The target is a DNA-binding GntR family transcriptional regulator from Actinomycetes.

Target sequence: MSVDLEGPEPLYRQIAAVIAGRIKNGTYRPNRAVPSEAQICEEFGVSRRTARSAYAVLAEQGLIITVPGRGTFVAPQSSEPPAGP

Starting antibody Fv, numbered sequentially along each chain: VH: EVQLQESGPSLVKPSQTLSLTCSVTGDPITSNIWSWIRKFPGNKLEYMGYILYDGDTLYHPSLKSRISITRDTSKNQYYLQLNSVTTEDTATYYCASYSVGVWGAGTTVTVSS VL: DIVLTQSPATLSVTPGDSVSLSCRASQSVDRYLHWYQQKSHESPRLLIKYAKVRMSGIPSRFSGSGSGTDFTLSINSVETEDFGMYFCQQLDSSPITFGGGTKLEIK

Backbone model:
């Protein structure tokens, strides 16, 4: 996935979509760390505010949990896989 | 659904150690982040600390020298230990799931001679 | 530590009134603010996460708004079951902190 700085989608939503894709494809596993906001700033060349906004979107969607003082993690799931439709 | 239940003494003498247990049902203890929170007389809440997926912990700085949060994965329980208590530690103590915002019923602990 | 100042301390209303509860942070917490309800002799119940996301099972008369330093919990047409304490909590910075609460009581 890539970010389009000149596209109509706000940058923070594009970053959120990239990270969501990495969670969906298993690059970041459940109960494991995702990149810190600082690492997102470095990777995408964005402000801390933009990285925080992207992660706020992911947290609202239930995909990540941000723990101050420790980092950001893929949201927990039970020891059993969720039942699919 | 996740359910949490605190247990332990309701009365502890000053200078002793307060020890509480949280029993968790509905999820393995290793699959969530678990917290201890207390409510003082007068309705002030304090987030004491939490234990992460890998067993690492983070504590409120004011408690760091005397707090310990641990877990036992085989019993699906986690614990609070607060050393050297004073009357100012009198509170209702809650265990809680950080990630889903579910709290136990709470247990009131009085620190008194 | 981030200080959360809730106002008013007490809000006396008649069932059917609509109310707004304020939470102000001493520095920006972005959207990392939760609202809890605690009735007498009960544990706190999470109402709103991340300033505006209503939890499953919470009635639609509850809504949250704001970001940064100024946040509002709104209750449209208060019901008798809504009386109790309301707390805000920030999770932006360690240590995690709570506001002092607003008591919603019957007039």
């Amino acid at each position: 996935m890539s970010v389009d700085l000149e596209g109509p989608e706000p940058l923070y939503r594009q970053i959120a979509a990239v990270i969501a894709g990495r969670i969906k494809n298993g690059t970041y596993r459940p109960n494991r760390a995702v990149p810190s906001e600082a690492q997102i700033c470095e990777e995408f060349g964005v402000s801390r505010r933009t990285a925080r906004s992207a992660y706020a979107v992911l947290a609202e969607q239930g995909l990540i949990i941000t723990v101050p003082g420790r980092g950001t993690f893929v949201a927990p799931q039970s020891s059993e896989p969720p039942a699919g439709p | 659904e996740v359910q949490l239940q605190e247990s332990g003494p309701s009365l502890v003498k000053p200078s002793q150690t307060l020890s509480l247990t949280c029993s968790v049902t509905g999820d393995p203890i290793t699959s969530n982040i678990w917290s201890w929170i207390r409510k003082f007389p007068g309705n002030k809440l304090e987030y004491m600390g939490y234990i992460l997926y890998d067993g690492d912990t983070l504590y409120h700085p004011s408690l760091k020298s005397r707090i310990s949060i641990t877990r036992d994965t085989s019993k699906n329980q986690y614990y609070l230990q607060l050393n050297s208590v004073t009357t100012e530690d009198t509170a209702t103590y809650y265990c809680a799931s950080y990630s889903v915002g579910v709290w136990g019923a709470g247990t009131t602990v009085t620190v008194s001679s | 530590d981030i200080v959360l100042t809730q106002s008013p301390a007490t809000l006396s209303v008649t069932p059917g009134d609509s109310v707004s509860l304020s939470c102000r942070a001493s520095q920006s917490v972005d959207r990392y603010l939760h609202w809890y309800q605690q009735k007498s002799h009960e544990s706190p119940r999470l109402l709103i996460k991340y300033a505006k996301v209503r939890m499953s099972g919470i009635p639609s008369r509850f809504s949250g708004s704001g970001s940064g330093t100024d946040f509002t919990l709104s209750i449209n047409s208060v019901e008798t079951e809504d009386f109790g304490m309301y707390f805000c909590q920030q999770l932006d910075s360690s240590p995690i902190t709570f506001g002092g609460g607003t008591k919603l009581e019957i007039k």

All structures, and all changes in binding, are computed predictions rather than measurements.

## Mutant 1

VH N32K + Y53Q + D56F ranks far worse than the starting design, which remains the parent. In the parent, VH Asn32 (CDR-H1) rests on target Pro76. In CDR-H2, Tyr53 lies against target Asn31, Phe73 and Pro76, and Asp56 forms a salt bridge with target Arg70. The mutant cannot be placed reliably on the target. Losing both an aromatic surface and a charge pair may be responsible, but the substitutions cannot be separated.

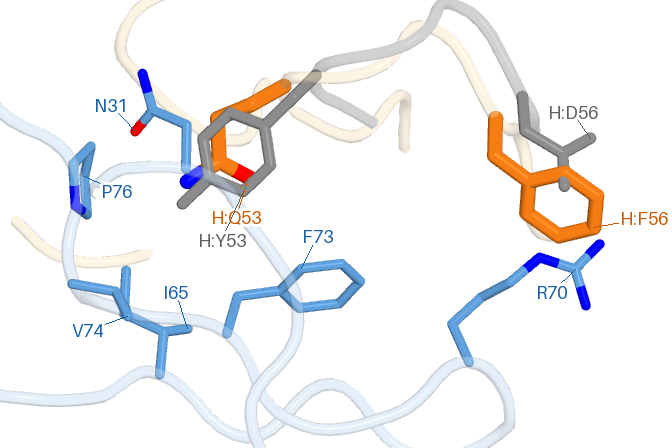
VH Y53Q + D56F overlaid on the parent's pose near target Asn31, Arg70, Phe73 and Pro76, with old side chains gray, new ones orange and target residues blue. Each close-up shows one of several predicted models, with close polar atoms joined by dashes; the description keeps to bonds found in a majority of the models.

## Mutant 2

With VH Y50R + VL L91A + D92S, the design ranks far worse. The parent's VH Tyr50 (CDR-H2) covers target Val67 and hydrogen-bonds to the Pro68 backbone. In CDR-L3, Leu91 grazes target Pro68 and Asp92 pairs with target Arg52. No dependable binding mode is predicted for the mutant. Arginine plausibly suits the nonpolar Val67 surface poorly, although the VL changes may contribute.

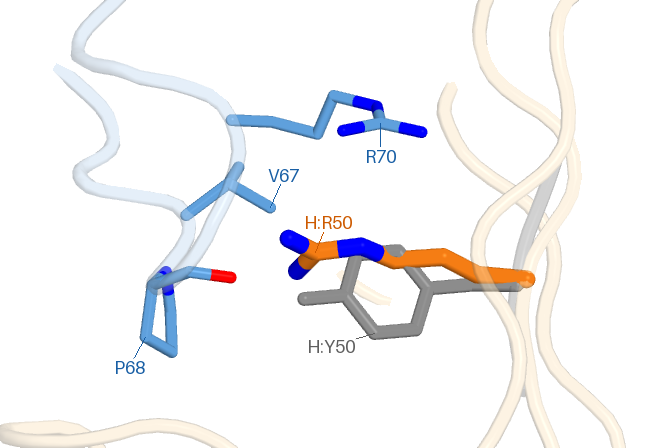
VH Y50R overlaid on the parent's pose, with target Val67, Pro68 and Arg70.

## Mutant 3

VH Y53F + V100L ranks better and becomes the parent. VH Phe53 keeps the contacts with target Asn31 and Phe73 while easing off Pro76, so the tyrosine hydroxyl appears dispensable. In CDR-H3, Leu100 reaches target Ser78, whereas valine had no lasting partner. Either substitution could account for the gain, which comes despite loss of the salt bridge between VL Asp92 and target Arg52.

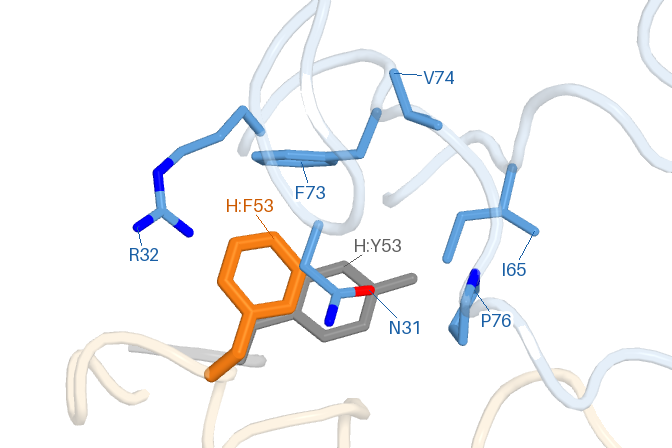
VH Y53F among target Asn31, Ile65, Phe73 and Pro76.

## Mutant 4

VH L58R + VL L91M ranks about level with the parent and is not kept. VH Arg58 (CDR-H2) lies against target Arg70, as leucine did, but brings like charges together. VL Met91, like leucine, only brushes target Pro68.

Hydrogen bonds from VH Tyr50 and Thr57 to target Pro68 and Arg70 disappear. Meanwhile, VH Asp54 pairs with Arg70, and the backbones of VH Thr30 and VL Ser56 bond to target Asn31 and Pro82, respectively. These gains and losses may cancel.

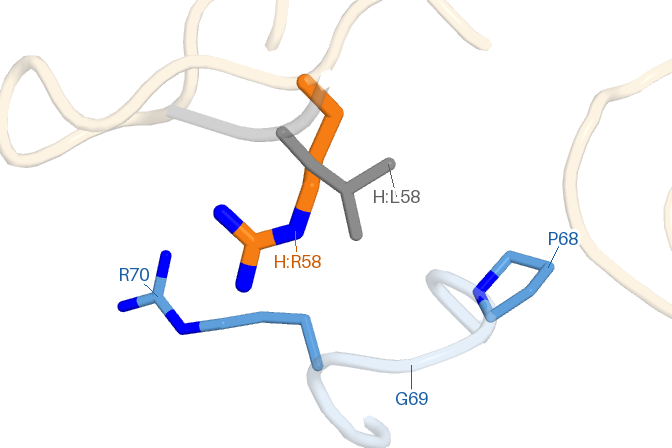
VH L58R beside target Pro68, Gly69 and Arg70.

## Mutant 5

The ranking is essentially unchanged by VH D56S + VL S56R, and the parent stands. VH Ser56 replaces the salt bridge to target Arg70 with a hydrogen bond, suggesting that a small polar group can serve without a charge. VL Arg56 (CDR-L2) settles on Pro81 in the target's C-terminal tail, which serine only skimmed, with no evident benefit.

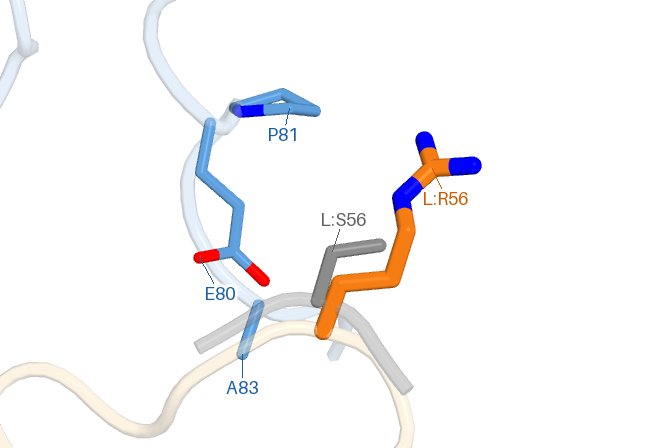
VL S56R near target Glu80, Pro81 and Ala83.

## Mutant 6

VH S31N + L100K + G101P ranks better, and all three substitutions are carried forward. VH Asn31 (CDR-H1), like serine, only grazes target Asn31 and Pro76. VH Lys100 lies against target Glu80, where its positive charge may be welcome, in place of leucine's contact with Ser78. VH Pro101, like glycine, has no steady partner but could stiffen CDR-H3. VH Ser99 now meets target Pro76, and VL Asp92 regains its salt bridge with target Arg52. No single substitution can be credited.

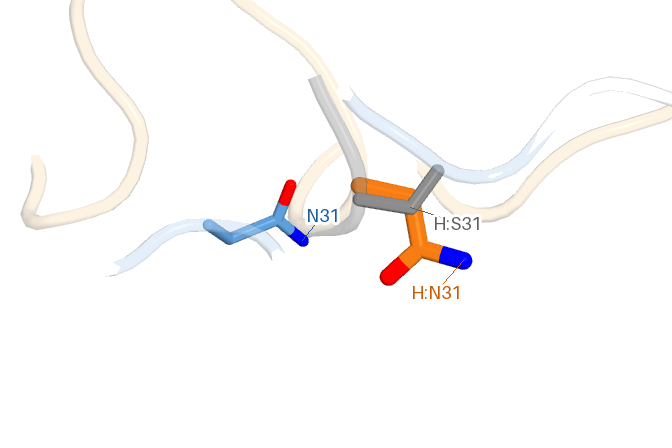
VH S31N opposite target Asn31.

## Mutant 7

VH L52S + D56E ranks worse and is dropped. VH Leu52 (CDR-H2) sits against target Arg70 and Phe73, whereas the smaller serine scarcely reaches Arg70. VH Glu56 keeps aspartate's charge but not its salt bridge to Arg70. Nearby, VH Tyr50 and Thr57 lose their hydrogen bonds, and Leu58 leaves target Gly69. CDR-H2 seems to loosen, and new contacts from VH Asp54 to target Arg70 and VL Tyr32 to target Thr66 do not compensate.

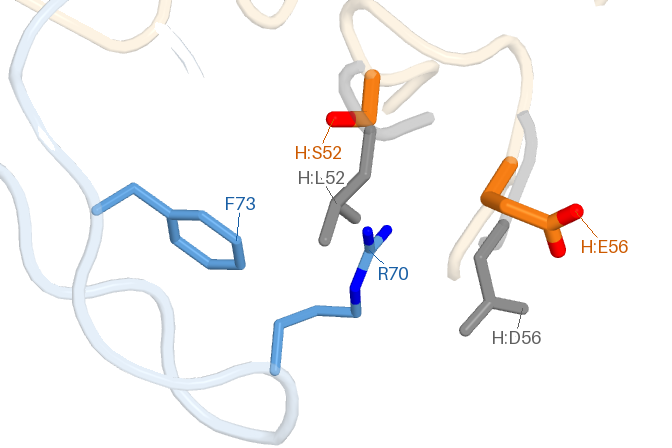
VH L52S + D56E beside target Arg70 and Phe73.

## Mutant 8

VH I33V + VL D30G ranks much the same as the parent, which is retained. VH residue 33 (CDR-H1) stays at the fringe of target Ile65 and Val67, while VH Tyr98 gains contact with Ile65. VL Gly30 (CDR-L1) gives up aspartate's salt bridge to target Arg52. That pair appears expendable, perhaps because VL Asp92 also engages Arg52.

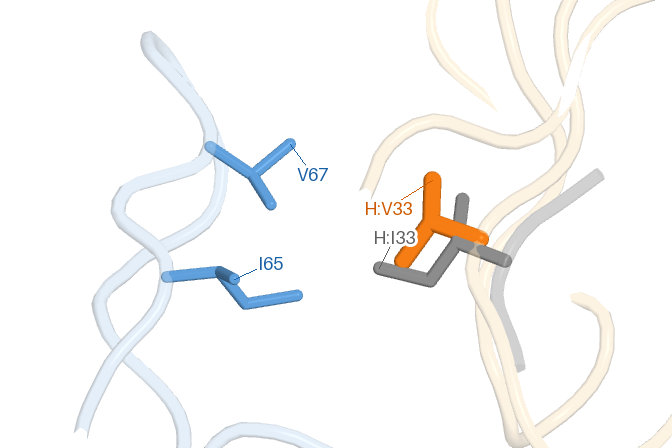
VH I33V near target Ile65 and Val67.

## Mutant 9

VL S56I + S93A ranks neither better nor worse and is not adopted. VL residue 56 makes no sustained target contact as serine or isoleucine, and residue 93 (CDR-L3) only brushes target Pro68 as serine or alanine. Extra nonpolar character seems to offer little at these peripheral positions.

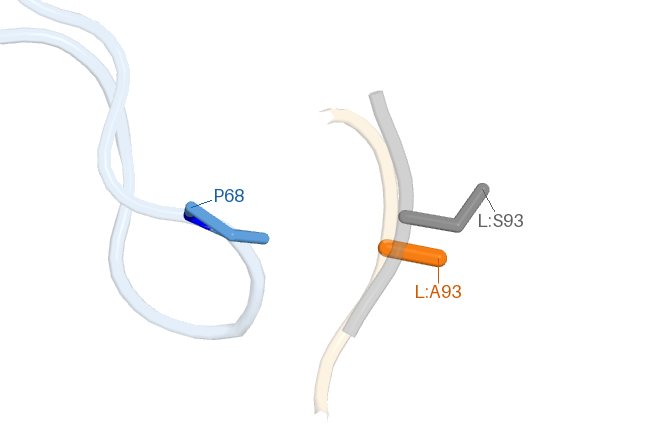
VL S93A next to target Pro68.

## Mutant 10

VH L52R + D56Y + Y98N ranks far worse, leaving the parent in place. The substitutions remove VH Leu52 from target Arg70 and Phe73, and the VH Asp56 salt bridge from Arg70. They also remove VH Tyr98 (CDR-H3), which covers target Val67 and hydrogen-bonds to the Thr66 backbone. The mutant's position on the target is uncertain, and with so much altered the cause cannot be assigned.

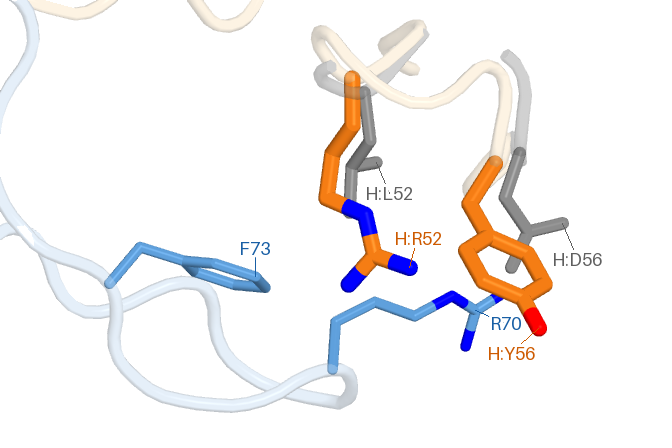
VH L52R + D56Y overlaid on the parent's pose, with target Arg70 and Phe73.

## Mutant 11

The pair VH L52R + VL S56T ranks far worse and is discarded. Again, no reliable complex is predicted. VL Ser56 has no steady contact in the parent and tolerated isoleucine in mutant 9, so L52R is the likely cause. It replaces a compact nonpolar side chain on target Phe73 with a long cationic one that could repel target Arg70.

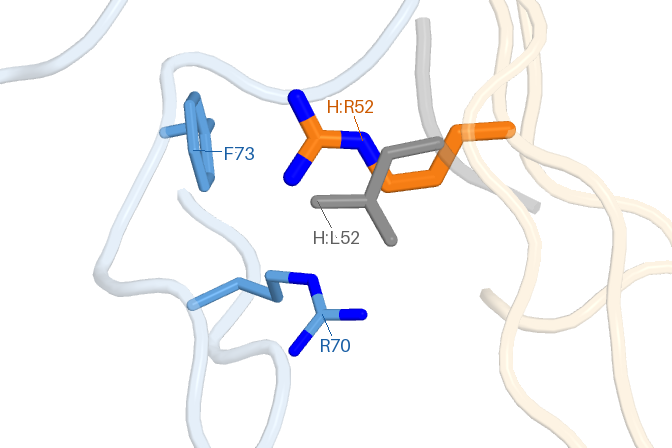
VH L52R with target Arg70 and Phe73.

## Mutant 12

VH D56S + S99Y + VL V53I ranks better and takes over as the parent. VH Ser99 (CDR-H3) rested on target Pro76, whereas tyrosine spans Ile65, Ala75 and Pro76 and hydrogen-bonds to the Gly62 backbone. VH Asn32 draws away from Pro76. VH Ser56 again trades the salt bridge to target Arg70 for a hydrogen bond, and VL Ile53 (CDR-L2) lies against target Glu60 as valine did. Since D56S was part of the neutral mutant 5, Tyr99 is the most plausible contributor, though it is not tested alone.

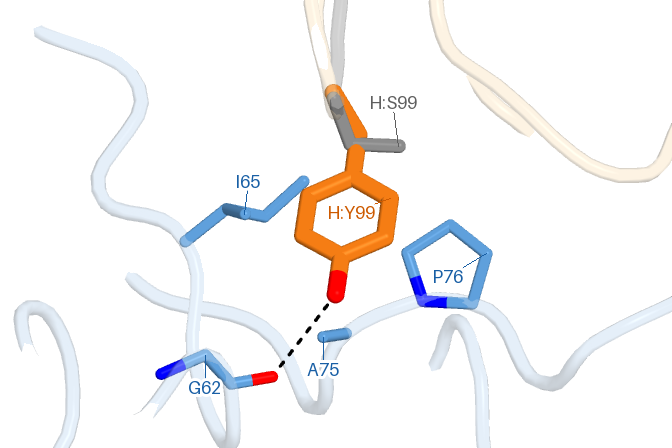
VH S99Y among target Gly62, Ile65, Ala75 and Pro76.

## Mutant 13

VH K100L + VL S56R + S94A ranks worse and is set aside. Neither the parent's VH Lys100 nor the leucine holds a steady target contact. VL Arg56 just reaches target Ala83, where serine had no partner, and VL Ala94 (CDR-L3) keeps serine's contact with target Pro68. Elsewhere, VH Ser56 loses its hydrogen bond to target Arg70. Contacts at the substituted sites do not explain the decline.

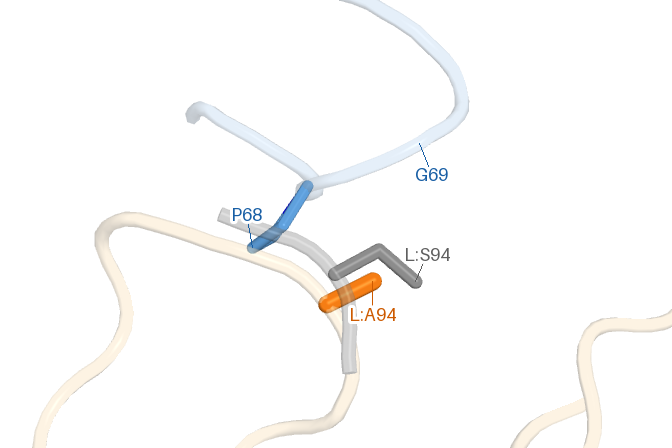
VL S94A beside target Pro68 and Gly69.

## Mutant 14

Combining VH N32D + VL S56R + S94A gives a design that ranks worse, so the parent is kept. VH Asp32 sits closer to target Pro76 than asparagine did, VL Arg56 finds no partner, and VL Ala94 stays on target Pro68. VH Ile33 gains contact with target Val67, but VH Asn31 loses a hydrogen bond to target Asn31. Target Glu60 also loses its salt bridge with VL Arg31 and its contact with VL Tyr50. These indirect losses may explain the drop. Mutant 13 shares both VL substitutions, which casts suspicion on them without isolating either.

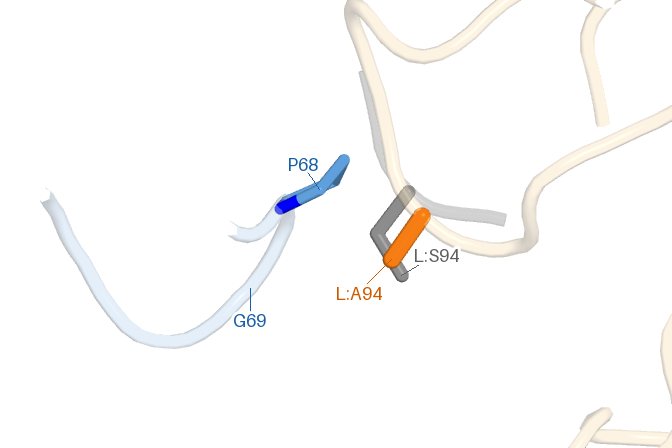
VL S94A with target Pro68 and Gly69.

## Mutant 15

VH N32T + Y50A + Y99E ranks worse and is not carried forward. VH Thr32, like asparagine, only skims target Pro76. VH Ala50 loses tyrosine's contact with target Val67 and its bond to the Pro68 backbone. VH Glu99 retains target Ile65 but not Gly62, Ala75 or Pro76. VH Asn31, Phe53 and Leu58 also lose contacts with target Asn31, Pro76 and Gly69, respectively. Removing the tyrosines, each of which supplies both nonpolar surface and a hydrogen bond, probably drives the decline.

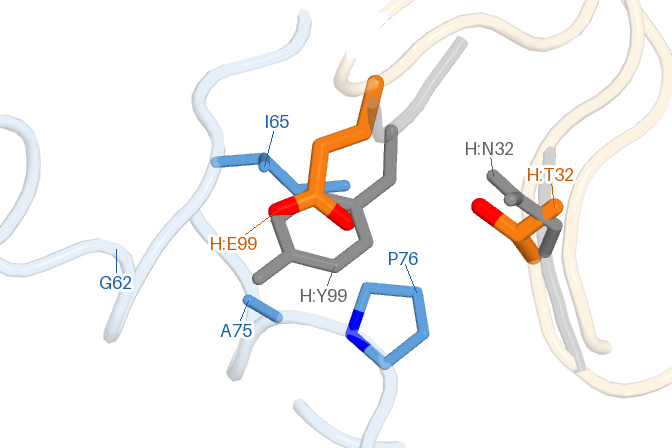
VH Y99E + N32T near target Gly62, Ile65, Ala75 and Pro76.

## Final design

Mutant 12 is the best design, carrying VH S31N + Y53F + D56S + S99Y + V100K + G101P + VL V53I. It ranks far better than the start, and its predicted interface is moderately confident.

Final sequence: VH: EVQLQESGPSLVKPSQTLSLTCSVTGDPITNNIWSWIRKFPGNKLEYMGYILFDGSTLYHPSLKSRISITRDTSKNQYYLQLNSVTTEDTATYYCASYYKPVWGAGTTVTVSS VL: DIVLTQSPATLSVTPGDSVSLSCRASQSVDRYLHWYQQKSHESPRLLIKYAKIRMSGIPSRFSGSGSGTDFTLSINSVETEDFGMYFCQQLDSSPITFGGGTKLEIK

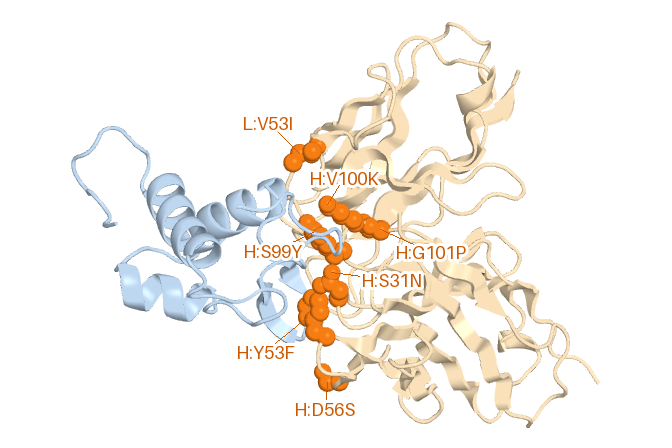
The final complex, with the target pale blue, the binder pale orange and side chains that differ from the start as orange spheres.

The predictions favor aromatic and aliphatic coverage of the target's strand residues Ile65, Val67 and Phe73 and the nearby loop residue Pro76. Tyrosines at VH 50, 98 and 99 pair such packing with hydrogen bonds to the target backbone, while phenylalanine suffices at VH 53. Around target Arg70, the models favor leucine at VH 52 and a small polar residue, serine or aspartate, at VH 56.

On the VL side, Ser94 and Ile96 rest on target Pro68. Complementary charges meet the target's helical residues, with VL Arg31 on Glu60 and VL Asp30 and Asp92 on Arg52, although either aspartate's salt bridge appears dispensable.

The predictions disfavor arginine at VH 52 most clearly. Less certainly, because other substitutions accompany them, they disfavor serine at VH 52, larger side chains at VH 56 and replacement of the interface tyrosines. Substitutions at VL 56, near the target's tail, bring no predicted benefit.